Interviewer: The target is a DUF507 domain-containing protein from Candidatus Moranbacteria: MKQADIKKSLLEELGLSGIPKEKQEQLVVKMTEVLLKRIFLETVNKLDEKNREEYAKMIENNPTPEELDEFLSSRINNYDEMINTIIENFKEEMKKKTENVN

The starting nanobody, numbered sequentially along its chain, is: QVQLVESGGGLVQTGDSLRLSCAASGRTSRAYAMGWFRQAPGKERELVAAIILLFGYPYYADFAKGRFTISRDNAKNMLYLRMSSLKPEDTAVYYCAAFGYGSVGLTPEDVSYWGQGTQVTVSS

Here is the predicted structure of the unmutated complex.
């Protein structure tokens, strides 16, 4: 049994790393878009009303990605844990959807 | 709060290989992608390669395809760029970059955290 490689990608975990490269790219793009949308929605859900108003004003002023990251991490308790939870739930959902291929 | 420190740059000859390393520390879970940019004197920073961390999926600029390989060691929080068949036009400062979840894309304007850069010089 090969020692576990902690660098396994989600495509490898799903058994999809052998499909054509064009299809792999299409899946990566689509899955990334879904993941980023879920993180955005949960971010808004975790901000209270006051912080949502500040967030909306910040967005209107074309913030840098660093400014966004610092705002969100300072206003959401356990922001990193929130992101990790969303990622793990996403992985499990994708694994469940692909288990019946064959 | 993500700190990126590049190493492995230097002076090499045309045709040589070189491996750049980027040590990431801090809250690295805030990145969906990491990558390498380069900047030659008088030019804009340009993407060399990036990897979408969750999928392990690499993207390469056209000039890098077939010559450069990006990889990640998750256990060590290291990002690598193996460069082979180096040419004088590869001379640049190479920057490690992390792309946070607040932006979509792989342009310099999408980068949340930059390293300080490492100089690569390729002589004739």
């Amino acid at each position: 049994m090969k020692q576990a490689d902690i660098k396994k990608s989600l495509l490898e975990e799903l058994g999809l790393s052998g499909i054509p490269k064009e299809k792999q790219e299409q899946l990566v793009v689509k899955m990334t878009e879904v993941l980023l949308k879920r993180i955005f929605l949960e971010t808004v859900n975790k901000l209270d009303e006051k912080n949502r108003e500040e967030y909306a004003k910040m967005i209107e002023n074309n913030p840098t990605p660093e400014e966004l990251d610092e705002f969100l991490s300072s206003r959401i308790n356990n922001y990193d844990e929130m992101i990790n939870t969303i990622i793990e739930n996403f992985k499990e959902e994708m694994k469940k959807k692909t288990e019946n291929v064959n | 709060q993500v700190q990126l420190v590049e190493s492995g740059g230097g002076l090499v000859q045309t045709g040589d290989s070189l491996r750049l390393s980027c040590a990431a520390s801090g809250r690295t879970s805030r990145a969906y992608a990491m990558g390498w940019f380069r900047q030659a004197p008088g030019k804009e920073r340009e993407l060399v390669a990036a990897i979408i961390l969750l999928f392990g999926y690499p993207y390469y600029a056209d000039f890098a395809k077939g010559r450069f390989t990006i990889s990640r060691d998750n256990a060590k929080n290291m990002l690598y760029l193996r460069m082979s068949s180096l040419k004088p036009e590869d001379t640049a400062v190479y920057y490690c970059a992390a792309f946070g979840y607040g932006s979509v894309g792989l342009t310099p304007e999408d980068v949340s955290y930059w390293g300080q850069g490492t100089q690569v010089t390729v002589s004739s």

Designer: All structures and outcomes here are computed predictions, and none has been checked by experiment.

Interviewer: The first replacement is G56D in the binder's CDR2, where glycine only grazes the target's S9. Does the variant gain or lose affinity?

Designer: It gains predicted affinity and becomes the best design so far. Aspartate also just grazes S9, while binder L54 loses contact with target I87, and binder F55 with target T32. The contacts don't explain the gain, though replacing a flexible glycine may steady the loop.

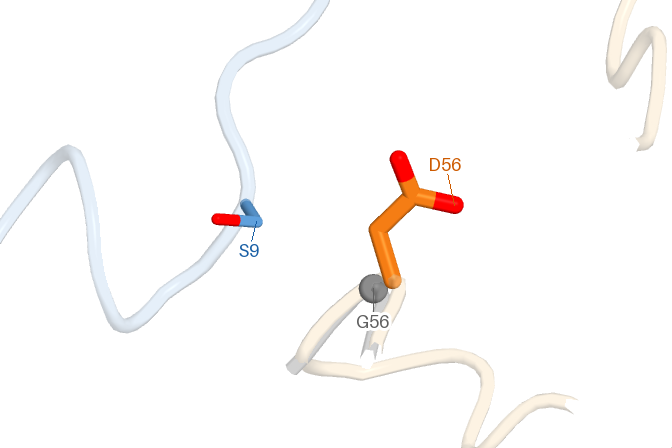
G56D beside target S9, with the old side chain gray, the new one orange and target residues blue. Each close-up shows one of several predicted models, with close polar atoms joined by dashes; some don't hold up in repeat predictions, and the text doesn't count them.

Interviewer: With D56 kept, how does Y101W change binding? This CDR3 tyrosine rests against the target's L36, I39 and I83.

Designer: It leaves predicted binding about as is, so tyrosine stays. Tryptophan keeps L36 and I39 and trades I83 for L35 and I87, while binder L54 regains target I87. This hydrophobic patch seems to accept a larger ring without rewarding it.

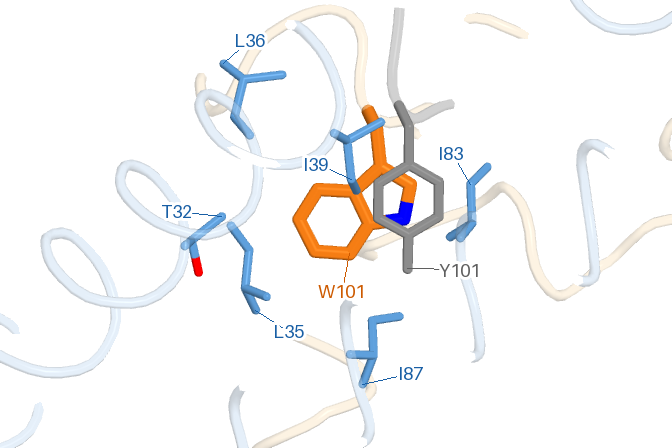
Y101W with target T32, L35, L36, I39, I83 and I87.

Interviewer: Y57 in CDR2 lies against the target's Q24, E25 and V28, and D110 in CDR3 skims its P65. Does binding survive Y57L with D110F intact?

Designer: No, it weakens in the prediction, and both are dropped. Leucine keeps E25 and V28 but exchanges Q24 for L11, and phenylalanine still only skims P65. Losing the broad tyrosine ring could be the cost, but neither replacement can be blamed individually.

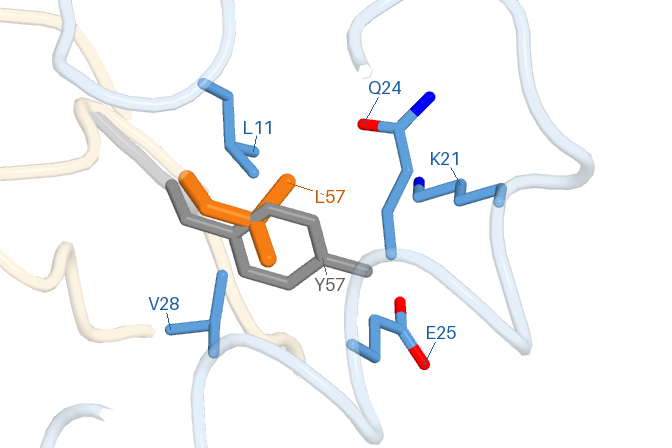
Y57L with target L11, K21, Q24, E25 and V28.

Interviewer: How does D56Y compare with the best design so far? The aspartate has only that faint contact with target S9.

Designer: It probably underperforms by a wide margin, so D56 stays. The variant has no reliable predicted placement on the target. Perhaps this part of the loop has room for a short side chain but not a bulky ring.

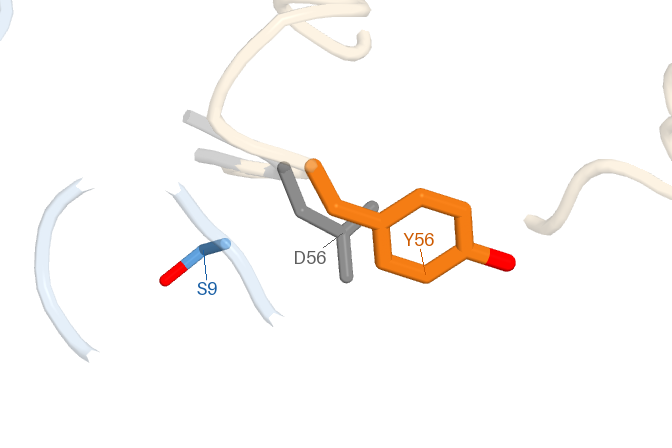
D56Y beside target S9.

Interviewer: Y57K alone replaces the ring lying on target Q24, E25 and V28. Gain, loss or no change?

Designer: A predicted loss, with the binding geometry left uncertain. Lysine might seem a natural partner for E25, but a flexible charged chain probably covers V28 and the helix around it less well than tyrosine, which stays.

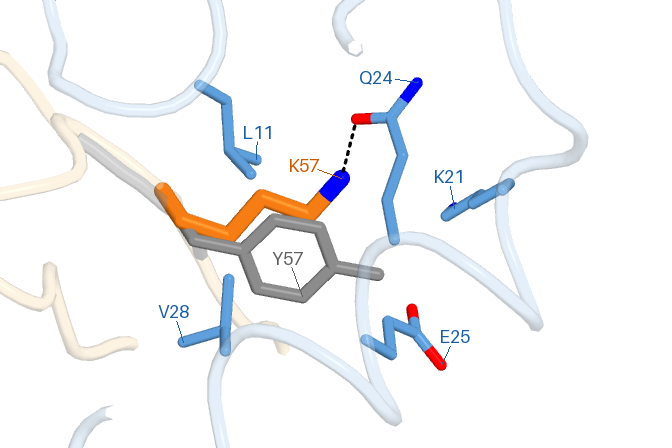
Y57K with target L11, K21, Q24, E25 and V28.

Interviewer: E109 in CDR3 is just within reach of target P65. Does E109D gain or lose affinity?

Designer: Neither; predicted affinity is roughly conserved, and E109 remains. Aspartate is equally marginal to P65, and elsewhere binder R30 picks up target Y79. Shortening a peripheral side chain while keeping its charge apparently matters little.

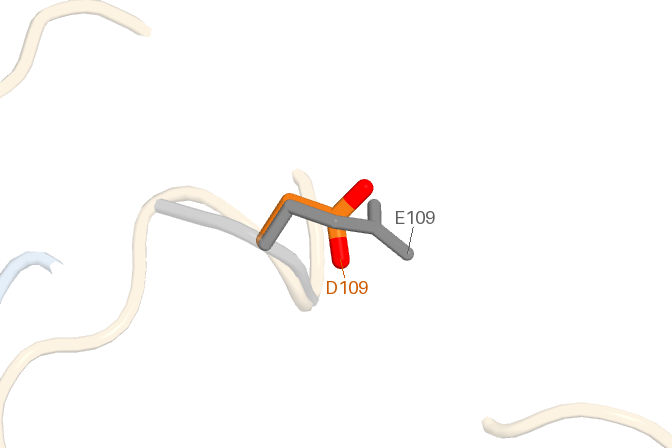
E109D, with no target residue near enough to be drawn.

Interviewer: F55 in CDR2 nestles among the target's L10, L11, V28 and M31. What does F55H do to binding?

Designer: It erodes predicted binding severely, leaving no trustworthy pose, and is set aside. Histidine is aromatic too, but smaller and more polar, which probably makes it a poor partner for these hydrophobic side chains.

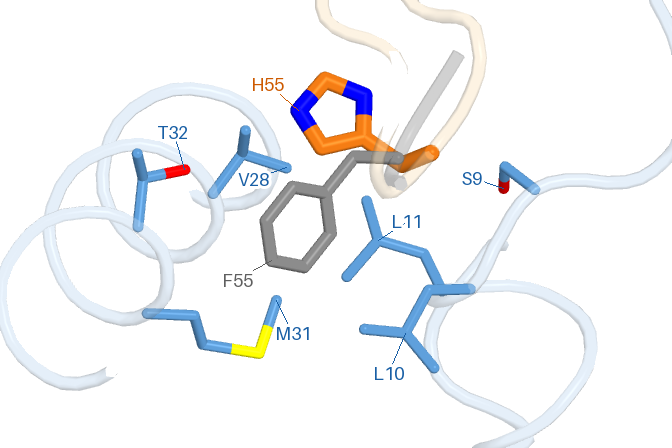
F55H with target S9, L10, L11, V28, M31 and T32.

Interviewer: R30 in CDR1 forms salt bridges with target D69 and D80 and a hydrogen bond with S73. Does binding survive R30K together with F55R, back in that hydrophobic cluster?

Designer: No, predicted binding weakens drastically, with no dependable pose, so neither is kept. Arginine would bring a charge into the cluster, and lysine has fewer hydrogen-bond donors to span the two aspartates. Their separate effects are unknown.

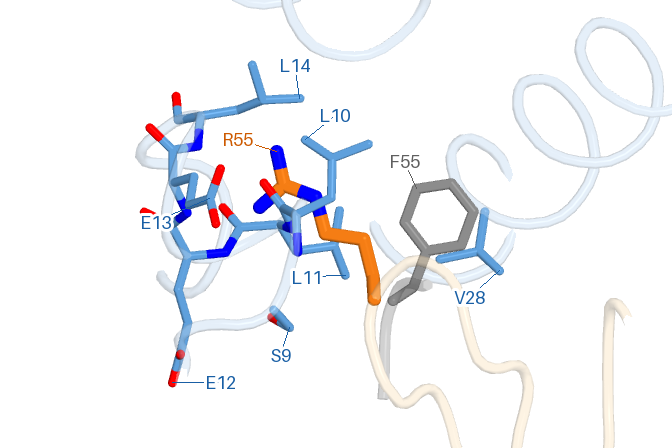
F55R, with the variant laid onto the earlier design's pose, beside target S9, L10, L11, E12, E13, L14 and V28.

Interviewer: Y59 in CDR2 leans on target E25. How does Y59R fare?

Designer: It probably matches the best design so far, which stands. Arginine forms a salt bridge with E25, while binder Y113 loses its packing against target D69. An exposed ion pair often gains little, since both charges already interact well with water.

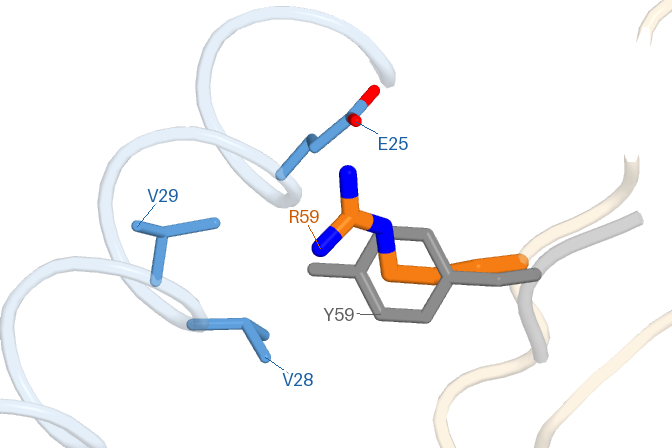
Y59R with target E25, V28 and V29.

Interviewer: F55I puts isoleucine where the ring meets target L10, L11, V28 and M31. Gain, loss or no change?

Designer: A loss in the prediction, and the variant can't be placed with confidence, so F55 stays. Hydrophobicity alone seems insufficient. A shorter, branched side chain probably can't fill the space the way a flat ring does.

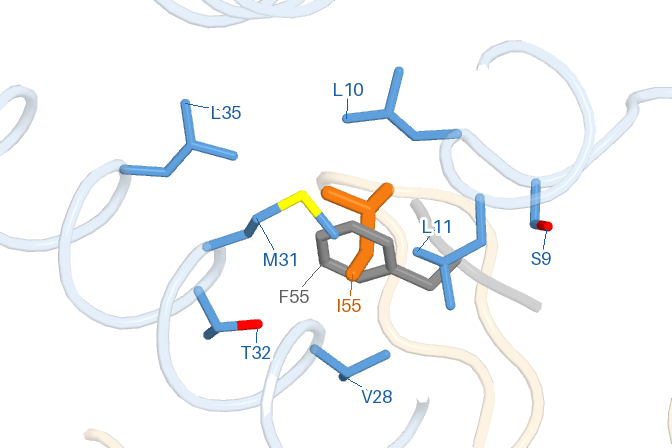
F55I with target S9, L10, L11, V28, M31, T32 and L35.

Interviewer: S112 in CDR3 sits against target P65. Does S112T gain or lose affinity?

Designer: It gains a great deal of predicted affinity and is now the best design so far. Threonine keeps P65 and adds D69, and binder R30 reaches target Y79. The extra methyl group may fit snugly against this helix and restrain the loop, though the contact changes are modest for so large a gain.

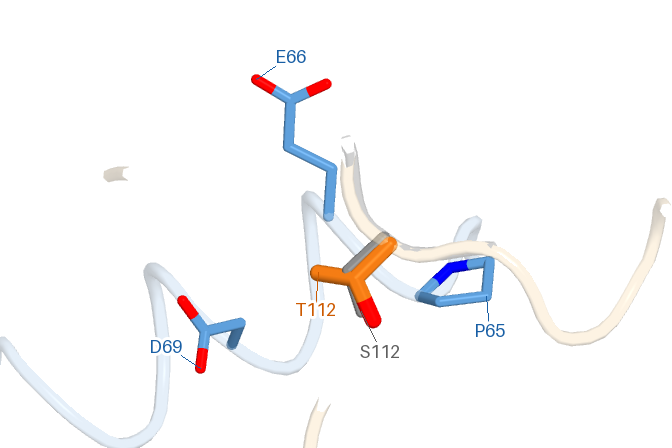
S112T with target P65, E66 and D69.

Interviewer: With D56 and T112 in place, how does Y59W change binding? The tyrosine's partner is still target E25.

Designer: It leaves predicted binding essentially unchanged and isn't adopted. Tryptophan only brushes E25. Binder T112 adds target E66, while binder R30 loses packing with target Y79 and D80. With three different side chains performing alike, position 59 probably contributes little.

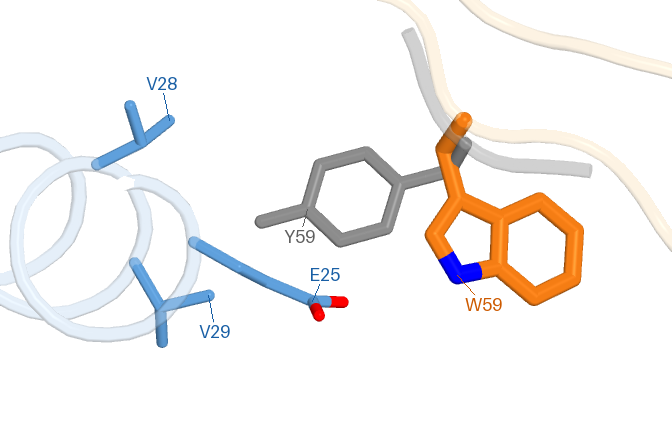
Y59W with target E25, V28 and V29.

Interviewer: Binder R30 now bridges target D69 and D80, hydrogen-bonds to S73 and rests on Y79. Does binding survive R30W intact?

Designer: No, it is predicted to weaken, so arginine stays. Tryptophan retains only a glancing contact with D80, and binder Y32 loses target L36. Binder R27 forms a salt bridge with target D69, apparently without making up the difference. This acidic patch seems to favor arginine's charge and reach.

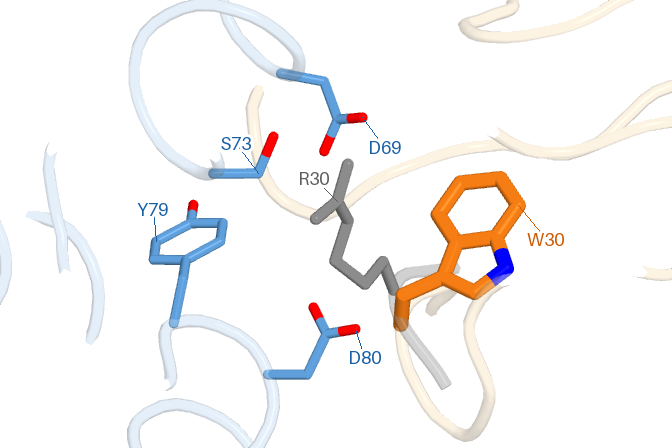
R30W with target D69, S73, Y79 and D80.

Interviewer: How does F55E compare, with glutamate replacing the ring among target L10, L11, V28 and M31?

Designer: It probably underperforms badly, and it is discarded. No credible pose emerges. Burying a carboxylate there would strip away its water without offering a positive partner.

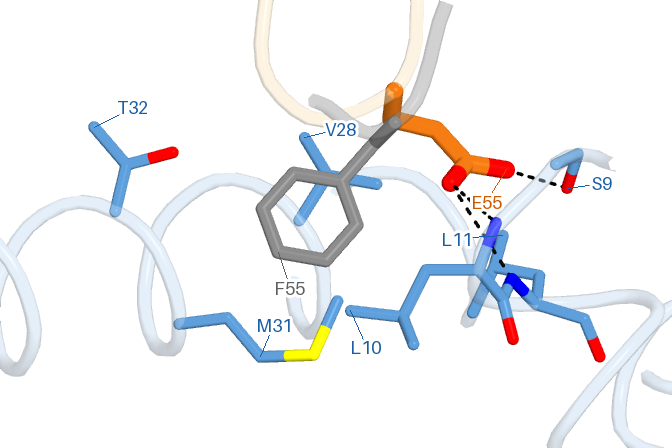
F55E with target S9, L10, L11, V28, M31 and T32.

Interviewer: Y101S removes the binder's ring from target L36, I39 and I83. Gain, loss or no change?

Designer: No real change is predicted, and Y101 is retained. Serine hardly reaches L36, and binder R30 loses target S73 and D80. However, binder L54 picks up target L35, and binder V104 picks up target T32 and E33. Those shifts may compensate, so a residue with many neighbors need not be essential.

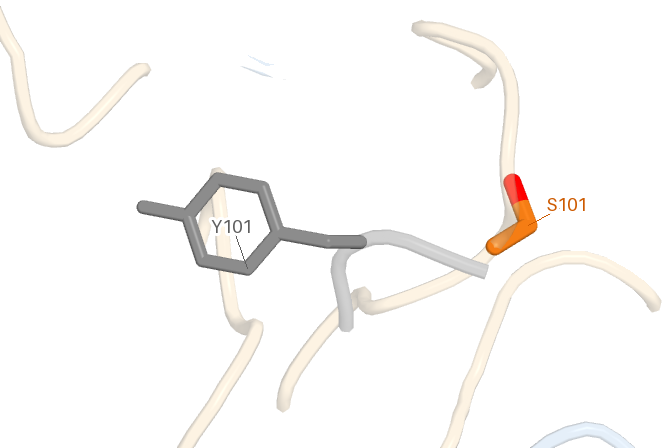
Y101S, with the old binder laid onto the new pose and no target residue near enough to be drawn.

Interviewer: The binder's Y32 in CDR1 rests on the target's T32 and L36, and its G102 in CDR3 grazes target L68. Does Y32W with G102T gain or lose affinity?

Designer: It gains predicted affinity, making it the best design so far. Tryptophan keeps the same partners. Threonine hydrogen-bonds to the backbone of target P65 and fits against L68 and D69, while binder T112 adds target E66. Threonine may be filling a gap and tryptophan covering its partners more fully, but the credit belongs to the pair.

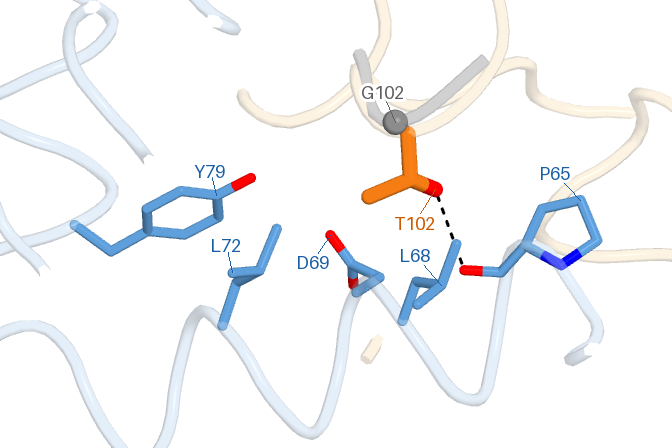
G102T with target P65, L68, D69, L72 and Y79.

Interviewer: Carrying that pair forward, how does Y113R change binding? This CDR3 tyrosine lies on target E66 and hydrogen-bonds to D69.

Designer: It leaves predicted binding about level, so tyrosine stays. Arginine makes a salt bridge with E66 but gives up D69. Binder F55 gains a backbone hydrogen bond to target S9, while binder R30 loses target S73 and binder T112 loses target P65. The exchanges may simply cancel.

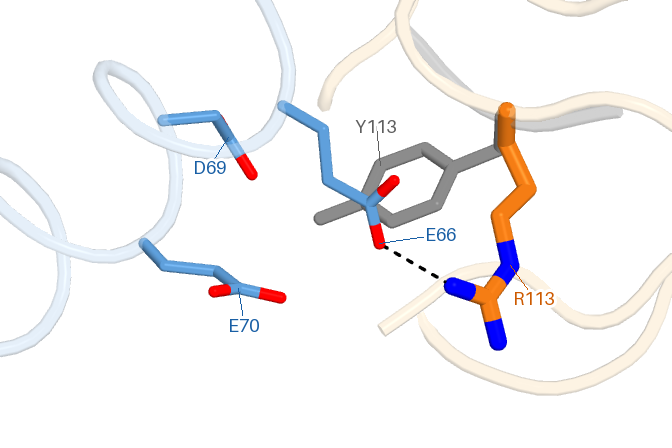
Y113R with target E66, D69 and E70.

Interviewer: Does binding survive Y113K, replacing the same tyrosine at target E66 and D69?

Designer: Yes, it is predicted to stay intact, though without a gain, so Y113 remains. Lysine scarcely reaches E66. Binder R30 and T112 lose the same contacts as with arginine, and binder S103 gains target P65. Position 113 appears tolerant, with no particular reward for positive charge.

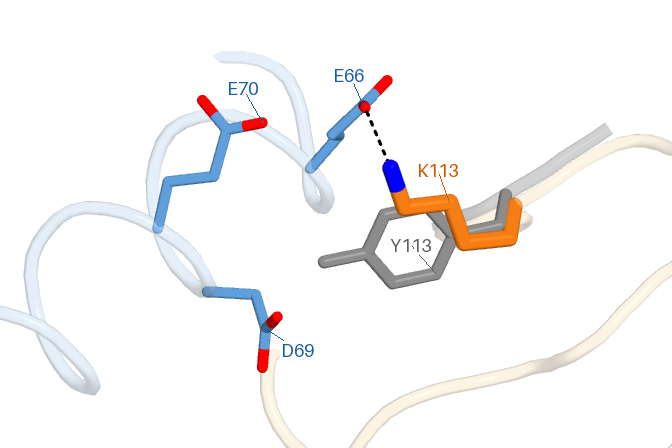
Y113K with target E66, D69 and E70.

Interviewer: How does F55S fare, with serine taking the ring's place at target L10, L11, V28 and M31?

Designer: It probably underperforms the best design so far and isn't kept. The residue makes a backbone hydrogen bond to target S9, but of the hydrophobic partners only L11 remains. Serine is likely too small to cover the cluster.

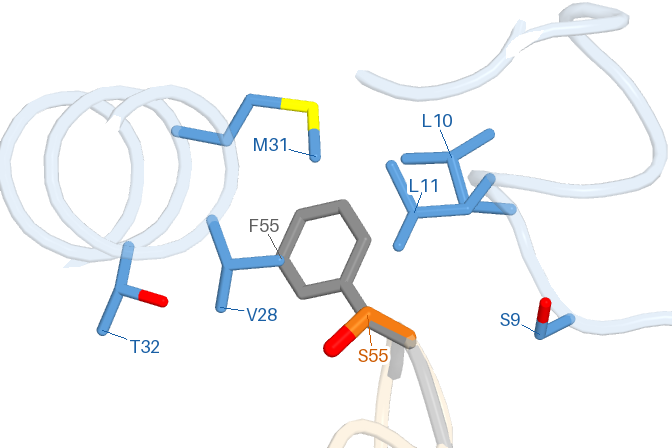
F55S with target S9, L10, L11, V28, M31 and T32.

Interviewer: Which design comes out best overall?

Designer: The one carrying Y32W, G56D, G102T and S112T, with a confidently modelled interface and much stronger predicted binding than the start: QVQLVESGGGLVQTGDSLRLSCAASGRTSRAWAMGWFRQAPGKERELVAAIILLFDYPYYADFAKGRFTISRDNAKNMLYLRMSSLKPEDTAVYYCAAFGYTSVGLTPEDVTYWGQGTQVTVSS

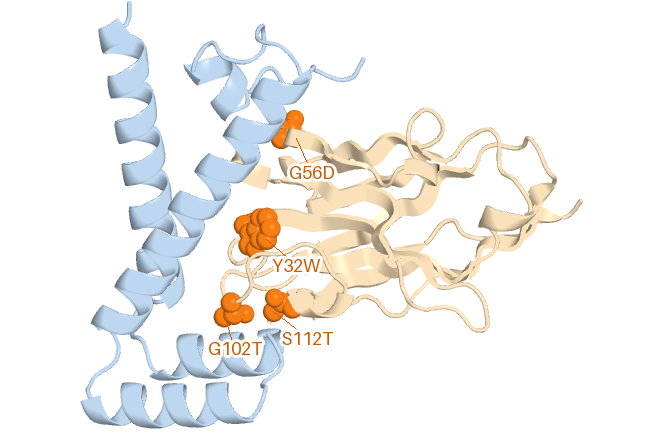
The final complex, with the target pale blue, the binder pale orange and side chains that differ from the start as orange spheres.

Interviewer: What does this target want from a binder?

Designer: The predictions favor a large, nonpolar aromatic ring at binder position 55, against target L10, L11, V28 and M31, flanked by L54 on target L10, F90 and K91. They favor a short aspartate at 56, tyrosine at 57 over target E25 and V28, and arginine at 30 between target D69 and D80.

In CDR3, they favor threonine at 112 against the target helix running through P65 and D69. Threonine at 102 meets the same stretch and is favored together with tryptophan at 32. Binder positions 59, 101, 109 and 113 tolerate the replacements tried, and new salt bridges from 59 or 113 bring no predicted benefit.

The predictions argue against a bulky ring at 56, lysine at 57, tryptophan at 30 and, above all, polar, charged or smaller side chains in place of F55.